User: My starting design is a 63-residue minibinder against a bacterial DUF1697 domain-containing protein.

Binder: EEDPMDYLPDDQKNQLYQSLKRKYKEKTGKDVDIEELKKMSGKELFKKYAEVEGFIEEFFQIQ

Target: MMVYISLLRGINVGGNNLVKMEALRALYEKLKFRDVVSYVQSGNVVFRAAETNRARIADRIEDAIEGEFGHRPRVVLRTTAELRDLMARNPFARRAGIEPGKLVVTFLAGELPDEARVKLESLPKTPEEMHLHVRELFTYFPNGMGQSKLSLAAVDRALKIPGTARNWNTVSKLLALAEGLEITP

Backbone model:
């Protein structure tokens, strides 16, 4: 069985698409995923599955959520090894003064197209720093998102690839949970 | 139904309130009393501050 991290987009974001985390965990168990653990309200779920076809895993989760809750959020999947690699590739890891809550990772459902860099560079200039990787975008908000003219929606429109964003505190916690499963057979 | 505010630690709630106050002032020119925000559920915040609903959604999304 392999350990996966699934990241849902657009659940529990104010008054829309409300999903109880207990019900979400129970849904994953009905799909025959094991050792299901969720983190906070945004739909971060760590689990084990025998299935290795990621597109099929994502489709099964999306279908099940639609059937149970009446909406179909995008699901992005990673393995423990992929999240570990992302942690090691953090372009801000050795910089002083970085606040993890202001560092946001956009996890993409597919690889960045070659033109994505050009599209991001054509956005209006703001203090935010962006670093592209094959399937992730790191964005640092030096003044916080509440003070920024750059929205995640504007970034999403430029990339045109389905994805979902998490702050670095959440990314770090998810890796710790996934590593905990890897050492517990 | 679940209230997404119930999942936020107090320091994250305070960040939301401060950021909402600043964003709302920027968008509307109006001040917000943080003590009034503290009395609201997430659903109430979303409904009352529709001018900044995009920011509120993004704040909850990245948790």
């Amino acid at each position: 069985m392999m350990v996966y991290i699934s990241l849902l987009r657009g659940i529990n974001v104010g008054g829309n698409n409300l999903v109880k985390m207990e019900a979400l965990r129970a849904l994953y168990e009905k799909l025959k995923f094991r050792d299901v653990v969720s983190y906070v309200q945004s739909g971060n779920v760590v689990f084990r599955a025998a299935e290795t076809n990621r597109a099929r895993i994502a489709d099964r989760i999306e279908d099940a959520i639609e059937g149970e809750f009446g909406h179909r959020p995008r699901v992005v999947l990673r393995t423990t090894a992929e999240l570990r690699d992302l942690m090691a590739r953090n372009p801000f890891a050795r910089r002083a003064g970085i606040e993890p809550g202001k560092l946001v990772v956009t996890f993409l459902a597919g690889e960045l197209p070659d033109e994505a860099r050009v599209k991001l560079e054509s956005l209006p200039k703001t203090p935010e720093e962006m670093h592209l990787h094959v399937r992730e975008l790191f964005t640092y908000f030096p003044n916080g998102m509440g003070q920024s003219k750059l929205s995640l929606a504007a970034v999403d429109r430029a990339l045109k690839i389905p994805g979902t964003a998490r702050n670095w505190n959440t990314v770090s916690k998810l890796l710790a949970l996934a590593e905990g499963l890897e050492i517990t057979p | 139904e679940e209230d997404p505010m119930d999942y936020l630690p107090d320091d994250q709630k305070n960040q939301l309130y401060q950021s909402l106050k600043r964003k709302y002032k920027e968008k509307t020119g109006k001040d917000v009393d943080i003590e009034e925000l503290k009395k609201m559920s997430g659903k109430e915040l979303f409904k009352k501050y529709a001018e900044v609903e995009g920011f509120i959604e993004e704040f909850f999304q990245i948790q």

How does it sit?

Advisor: Every structure and binding verdict here is a prediction from a modelled interface, with nothing measured. The binder's fourth helix supplies most contacts, with I62 nestled against target V104, M145 and the strand from A165 to N167. Its first helix meets the target loop from G146 to K149.

User: Binder E57 rests on target V13, while E58 touches target S151 and hydrogen-bonds to the L152 and A153 backbone. Which is predicted to bind more tightly, E57T with E58Y or the starting reference?

Advisor: The reference. T57 keeps its contact, but Y58 leans on target M145 and L152 without the backbone bonds, and binder Q61 loses target L8 and R9. These losses may contribute, though neither mutation is isolated.

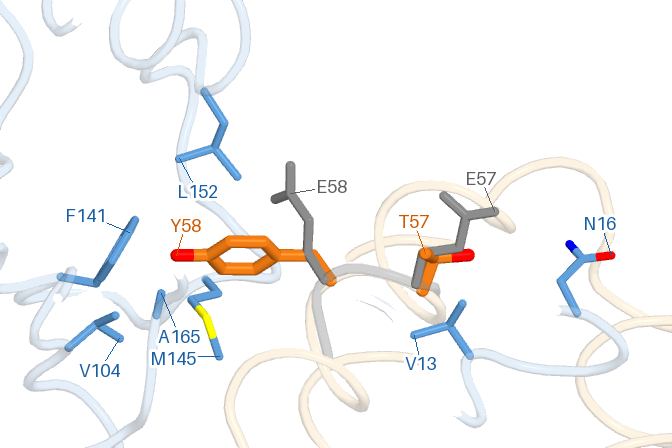
E57T and E58Y near target V13, M145 and L152, with old side chains gray, new ones orange and target residues blue. Here and below, any dashes link polar atoms that lie close in one sampled model; the text counts only contacts that most of the models share.

User: E26, in helix 1, forms a salt bridge with target K149. Does E26Q with E58Y compromise predicted binding?

Advisor: No, it roughly matches the reference, which stays. The salt bridge and E58's bonds disappear, while Y58 lies against target M145, L152 and A165, perhaps compensating.

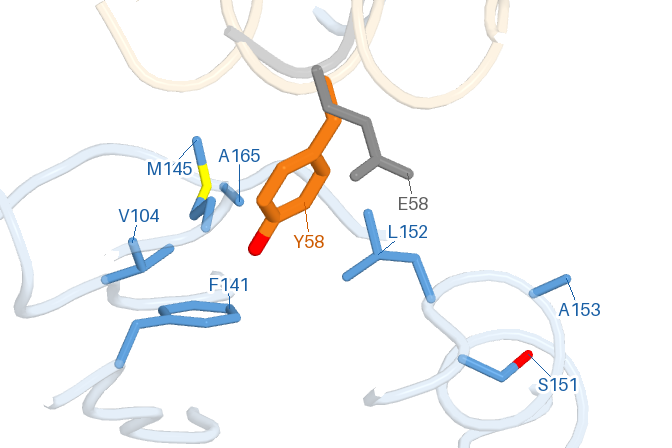
E58Y beside target M145, L152 and A165.

User: Like E57, F60 touches target V13, and its backbone bonds to target Q41. Does E57Y with F60L sacrifice predicted strength?

Advisor: No, strength is about preserved, and the reference stays. Both replacements keep those contacts, suggesting some tolerance around target V13.

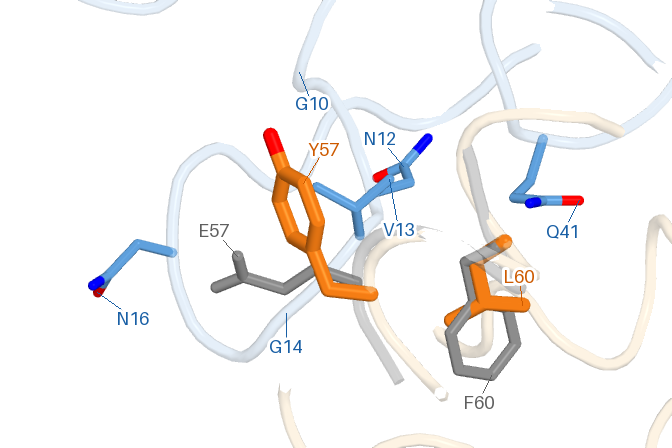
E57Y and F60L around target V13 and Q41.

User: Loop residue E2 touches target K20, and I62 sits against the target strand. Is E2Y with I62V expected to engage more strongly?

Advisor: No, about as strongly, so neither is kept. Y2 adds hydrogen bonds to target N12 and V19, while the shorter V62 loses target V104. Gains and losses may cancel.

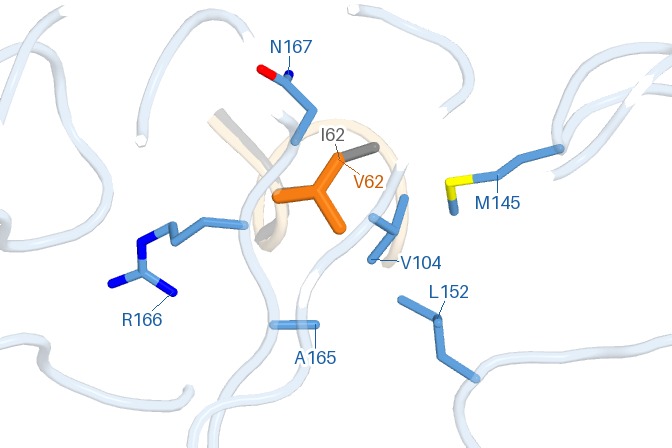
I62V among target V104, M145 and A165.

User: Terminal Q63 bonds through its backbone to target T170. Is Q63H, with E26Y at the salt bridge and E57V beside target V13, predicted to be stronger or weaker?

Advisor: Weaker. V57 keeps its contact, but H63 only grazes the target, and Y26 meets target K149 without pairing charges. Losing those polar interactions plausibly costs binding.

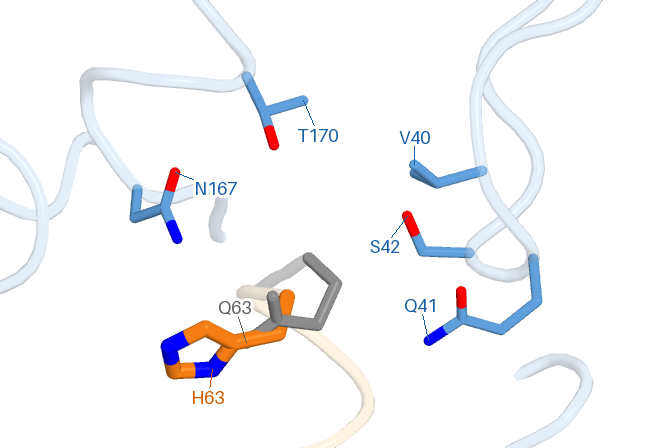
Q63H near target Q41, N167 and T170.

User: Q15, in helix 1, has no lasting target contact. Would Q15E help or hurt the modelled interaction?

Advisor: It helps, and this candidate becomes the reference. E15 has no lasting contact either, so the contacts don't explain the gain.

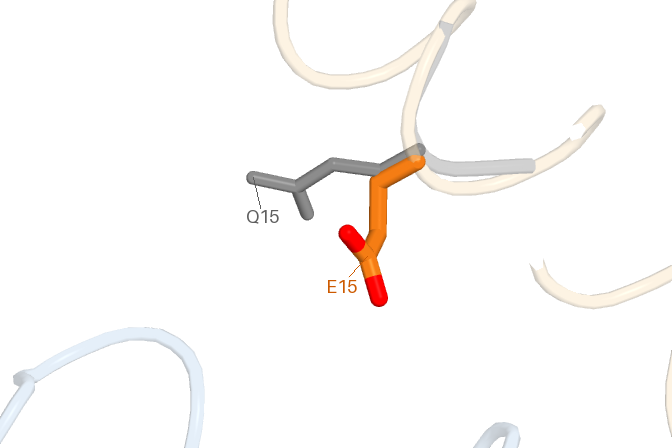
Q15E, with no target residue near enough to draw.

User: S19, in helix 1, brushes target G146, and I62 contacts target V104 and the strand. Which is predicted to bind more tightly, S19G with I62V or the reference?

Advisor: The candidate, so both mutations carry forward. V62 retains isoleucine's contacts, and G19 still only brushes the target. Removing a side chain may let the helix fit the loop more comfortably, though this pair cannot assign credit.

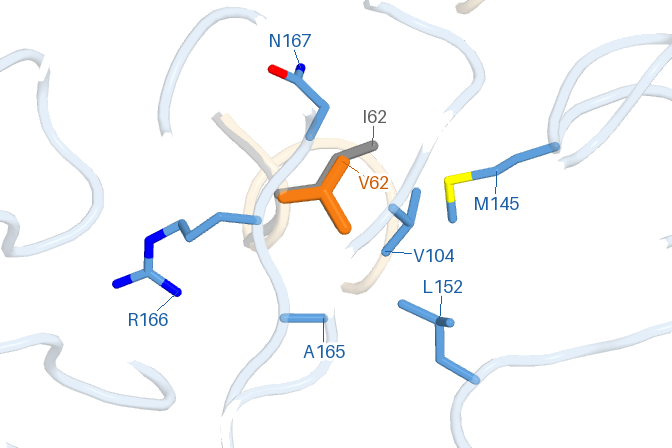
I62V beside target V104, M145 and N167.

User: Q18 has no steady target contact, R22 lies against target Q147, and F46, in helix 3, covers target G14. Do Q18N, R22F and F46I compromise predicted binding?

Advisor: No, they improve it and join the reference. N18 skims target Q147, while F22 and I46 keep their predecessors' partners. The new hydrophobic shapes may fit these loops better, but individual contributions are unclear.

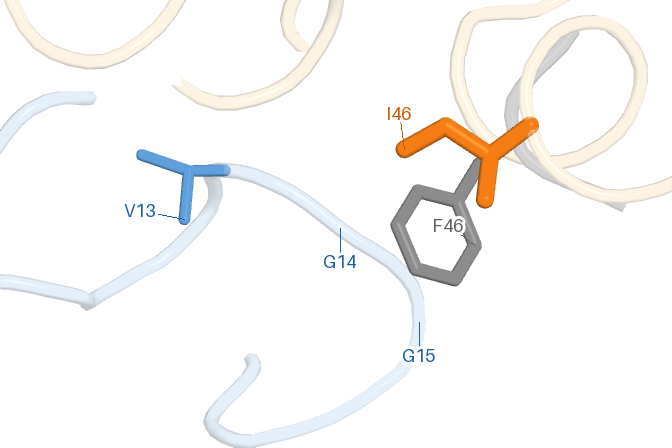
F46I beside target V13, G14 and G15.

User: Loop residue Y7 touches target V40 and Q41, E57 target V13, and V62 target V104, M145 and the strand. Do Y7R, E57K and V62A sacrifice predicted strength?

Advisor: Yes, strength drops. K57 keeps its contact, but R7 hardly reaches the target and E58 loses its backbone bonds. A62 retains only its main-chain bonds, probably being too small to fill valine's space.

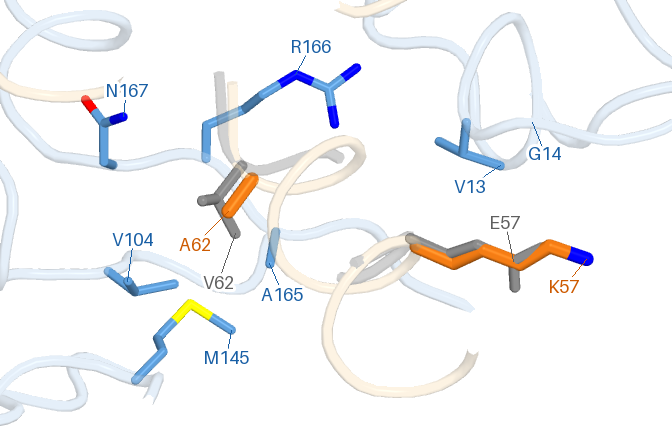
V62A and E57K with target V13, V104 and M145.

User: Q61 hydrogen-bonds to the backbone of target L8 and G10, F55 covers target M145 and G146, and E2 touches target K20. Are E2H, F55M and Q61G expected to strengthen engagement?

Advisor: No, they weaken it greatly. G61 keeps only its backbone bond to target R166, M55 loses target M145, and H2 shifts to target Q41. Removing glutamine's anchoring amide is a likely cause, though not isolated.

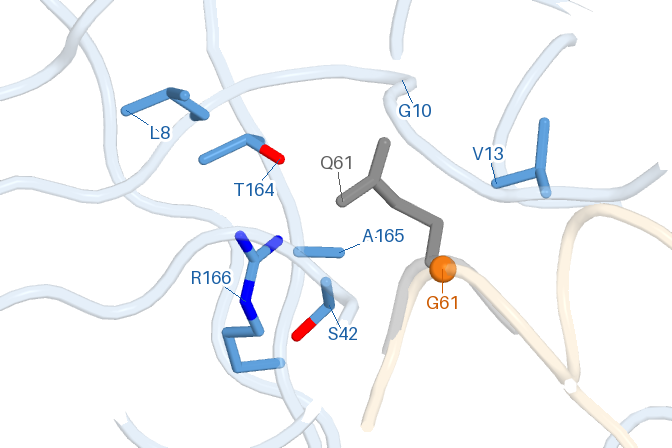
Q61G near target L8, G10 and R166.

User: F60 rests on target V13, and V62 fits between target V104, M145 and the strand. Is F60I with V62Y a stronger or weaker binder in the predictions?

Advisor: Far weaker. I60 keeps its contact, but Y62 stops packing against target R166 and N167, and binder E58 loses its backbone bonds. The bulky ring may displace the helix.

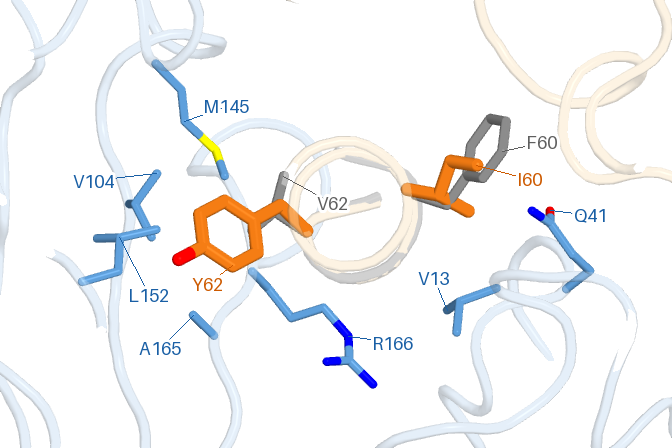
V62Y and F60I with target V13, V104 and M145.

User: K23 lies along target G146 and hydrogen-bonds to the target S148 backbone. Would K23E, with V62L against the strand, help or hurt predicted binding?

Advisor: It hurts badly. No reliable pose emerges, so new contacts are unknown. Glutamate cannot donate lysine's hydrogen bond, and leucine branches differently from valine; either could matter.

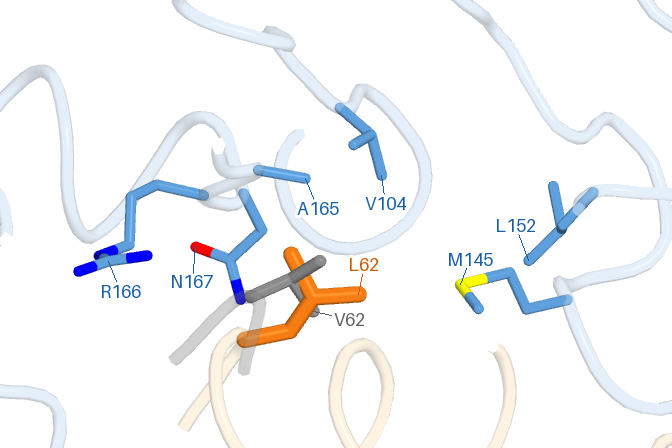
V62L with target V104, M145 and A165.

User: Now V62H alone, at that same strand contact. Which is predicted to bind more tightly, candidate or reference?

Advisor: The reference. H62 keeps its backbone bonds but stops packing against target M145, R166 and N167. A larger, polar ring seems ill suited to this partly hydrophobic site.

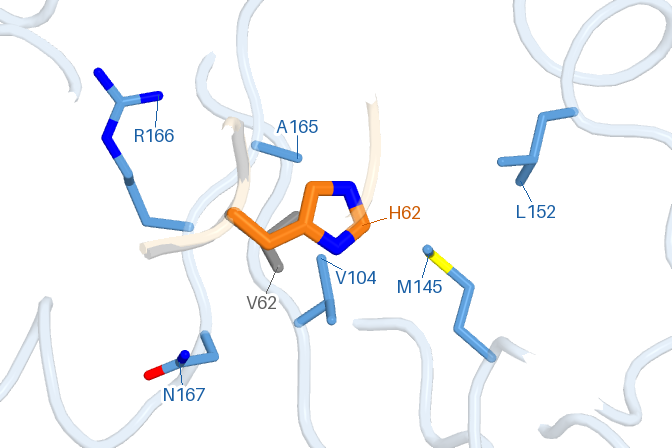
V62H among target V104, M145 and N167.

User: G19 lightly touches target G146 and Q147. Does restoring serine with G19S compromise predicted binding?

Advisor: Yes, severely. S19 presses against target G146, while binder E58, Q61 and V62 each lose contact with a partner. This isolates glycine's value in the reference, and suggests that even a small side chain shifts the binder's seating.

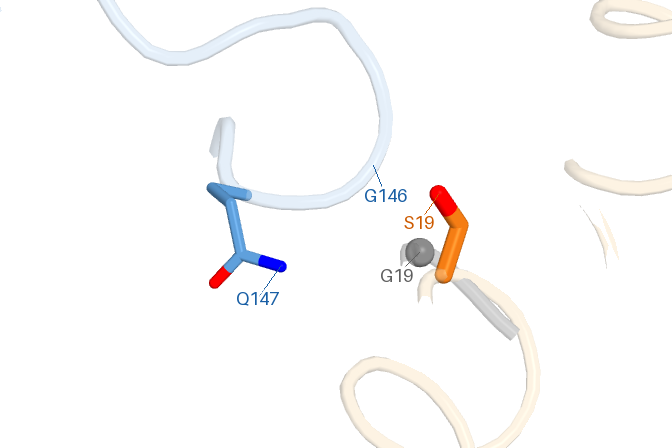
G19S beside target G146 and Q147.

User: N18 skims target Q147, and K23 holds the target S148 backbone. Does N18Q with K23Y sacrifice predicted strength?

Advisor: Yes, a great deal, and the pose is too uncertain to read contacts. As with K23E, losing lysine is a plausible cause, but another mutation accompanies it.

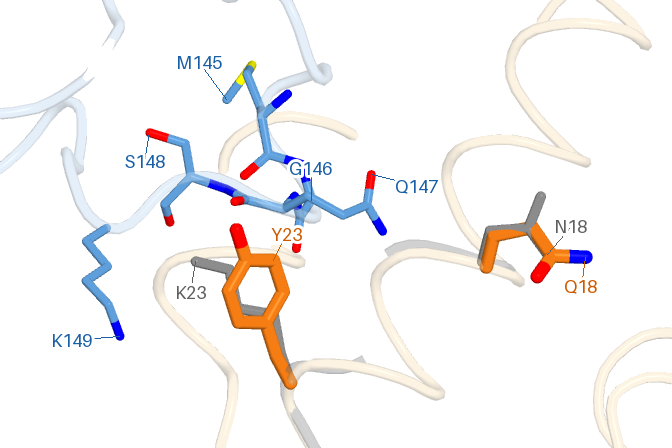
K23Y and N18Q laid onto the earlier design's pose, near target G146, Q147 and S148.

User: Y7 touches target V40 and Q41, and K23 target G146 and S148. Would Y7R with K23R help or hurt the modelled interaction?

Advisor: It hurts. R7 bonds to target Q41 and R23 to the backbone of target M145, G146 and S148, but F22 loses target Q147 and F55 loses target M145. The added hydrogen bonds may not repay the disturbed packing.

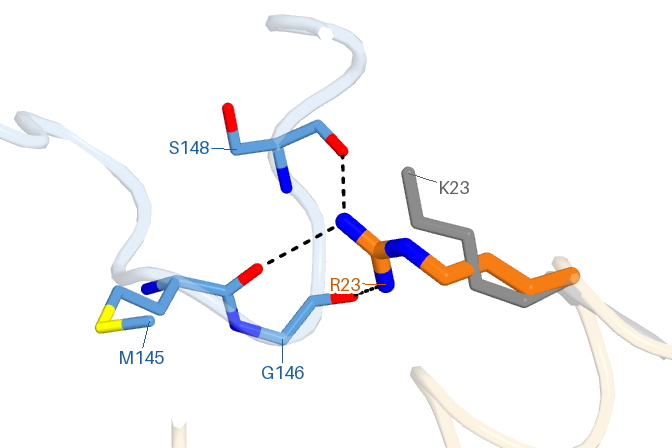
K23R near target M145, G146 and S148, with the old binder laid onto the new pose.

User: Which design is best overall?

Advisor: The one carrying Q15E, Q18N, S19G, R22F, F46I and I62V. It has a confidently modelled interface and is predicted to bind far better than the start.

Final binder: EEDPMDYLPDDQKNELYNGLKFKYKEKTGKDVDIEELKKMSGKELIKKYAEVEGFIEEFFQVQ

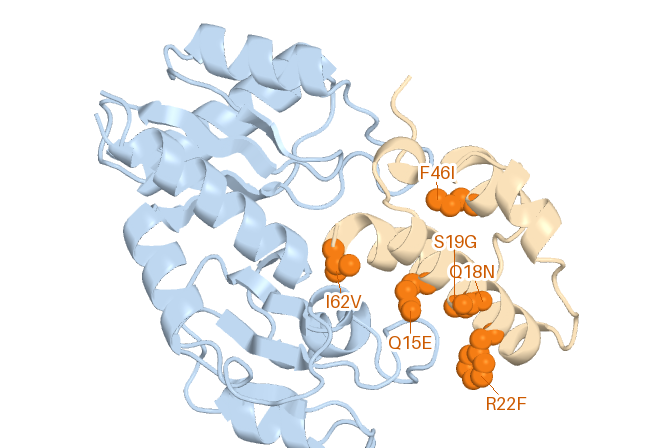
The final complex, with the target pale blue, the binder pale orange and side chains that differ from the start as orange spheres.

User: What does this target want from a binder?

Advisor: On binder helix 4, the predictions favor a compact, branched hydrophobic residue at 62, glutamine at 61 to reach the target L8 and G10 backbone, and phenylalanine at 55 over target M145. E58 bonds to the target backbone, though tyrosine there can break even, as can E57Y with F60L.

On helix 1, they favor glycine at 19 and lysine at 23 against the target's G146 loop, plus glutamate at 15 for unclear reasons. Binder N18, F22 and I46 are favored as a group.

Single mutations argue against serine at 19 and histidine at 62. Combined mutations, less conclusively, argue against alanine, leucine or tyrosine at 62, arginine at 7, glycine at 61, and replacing K23.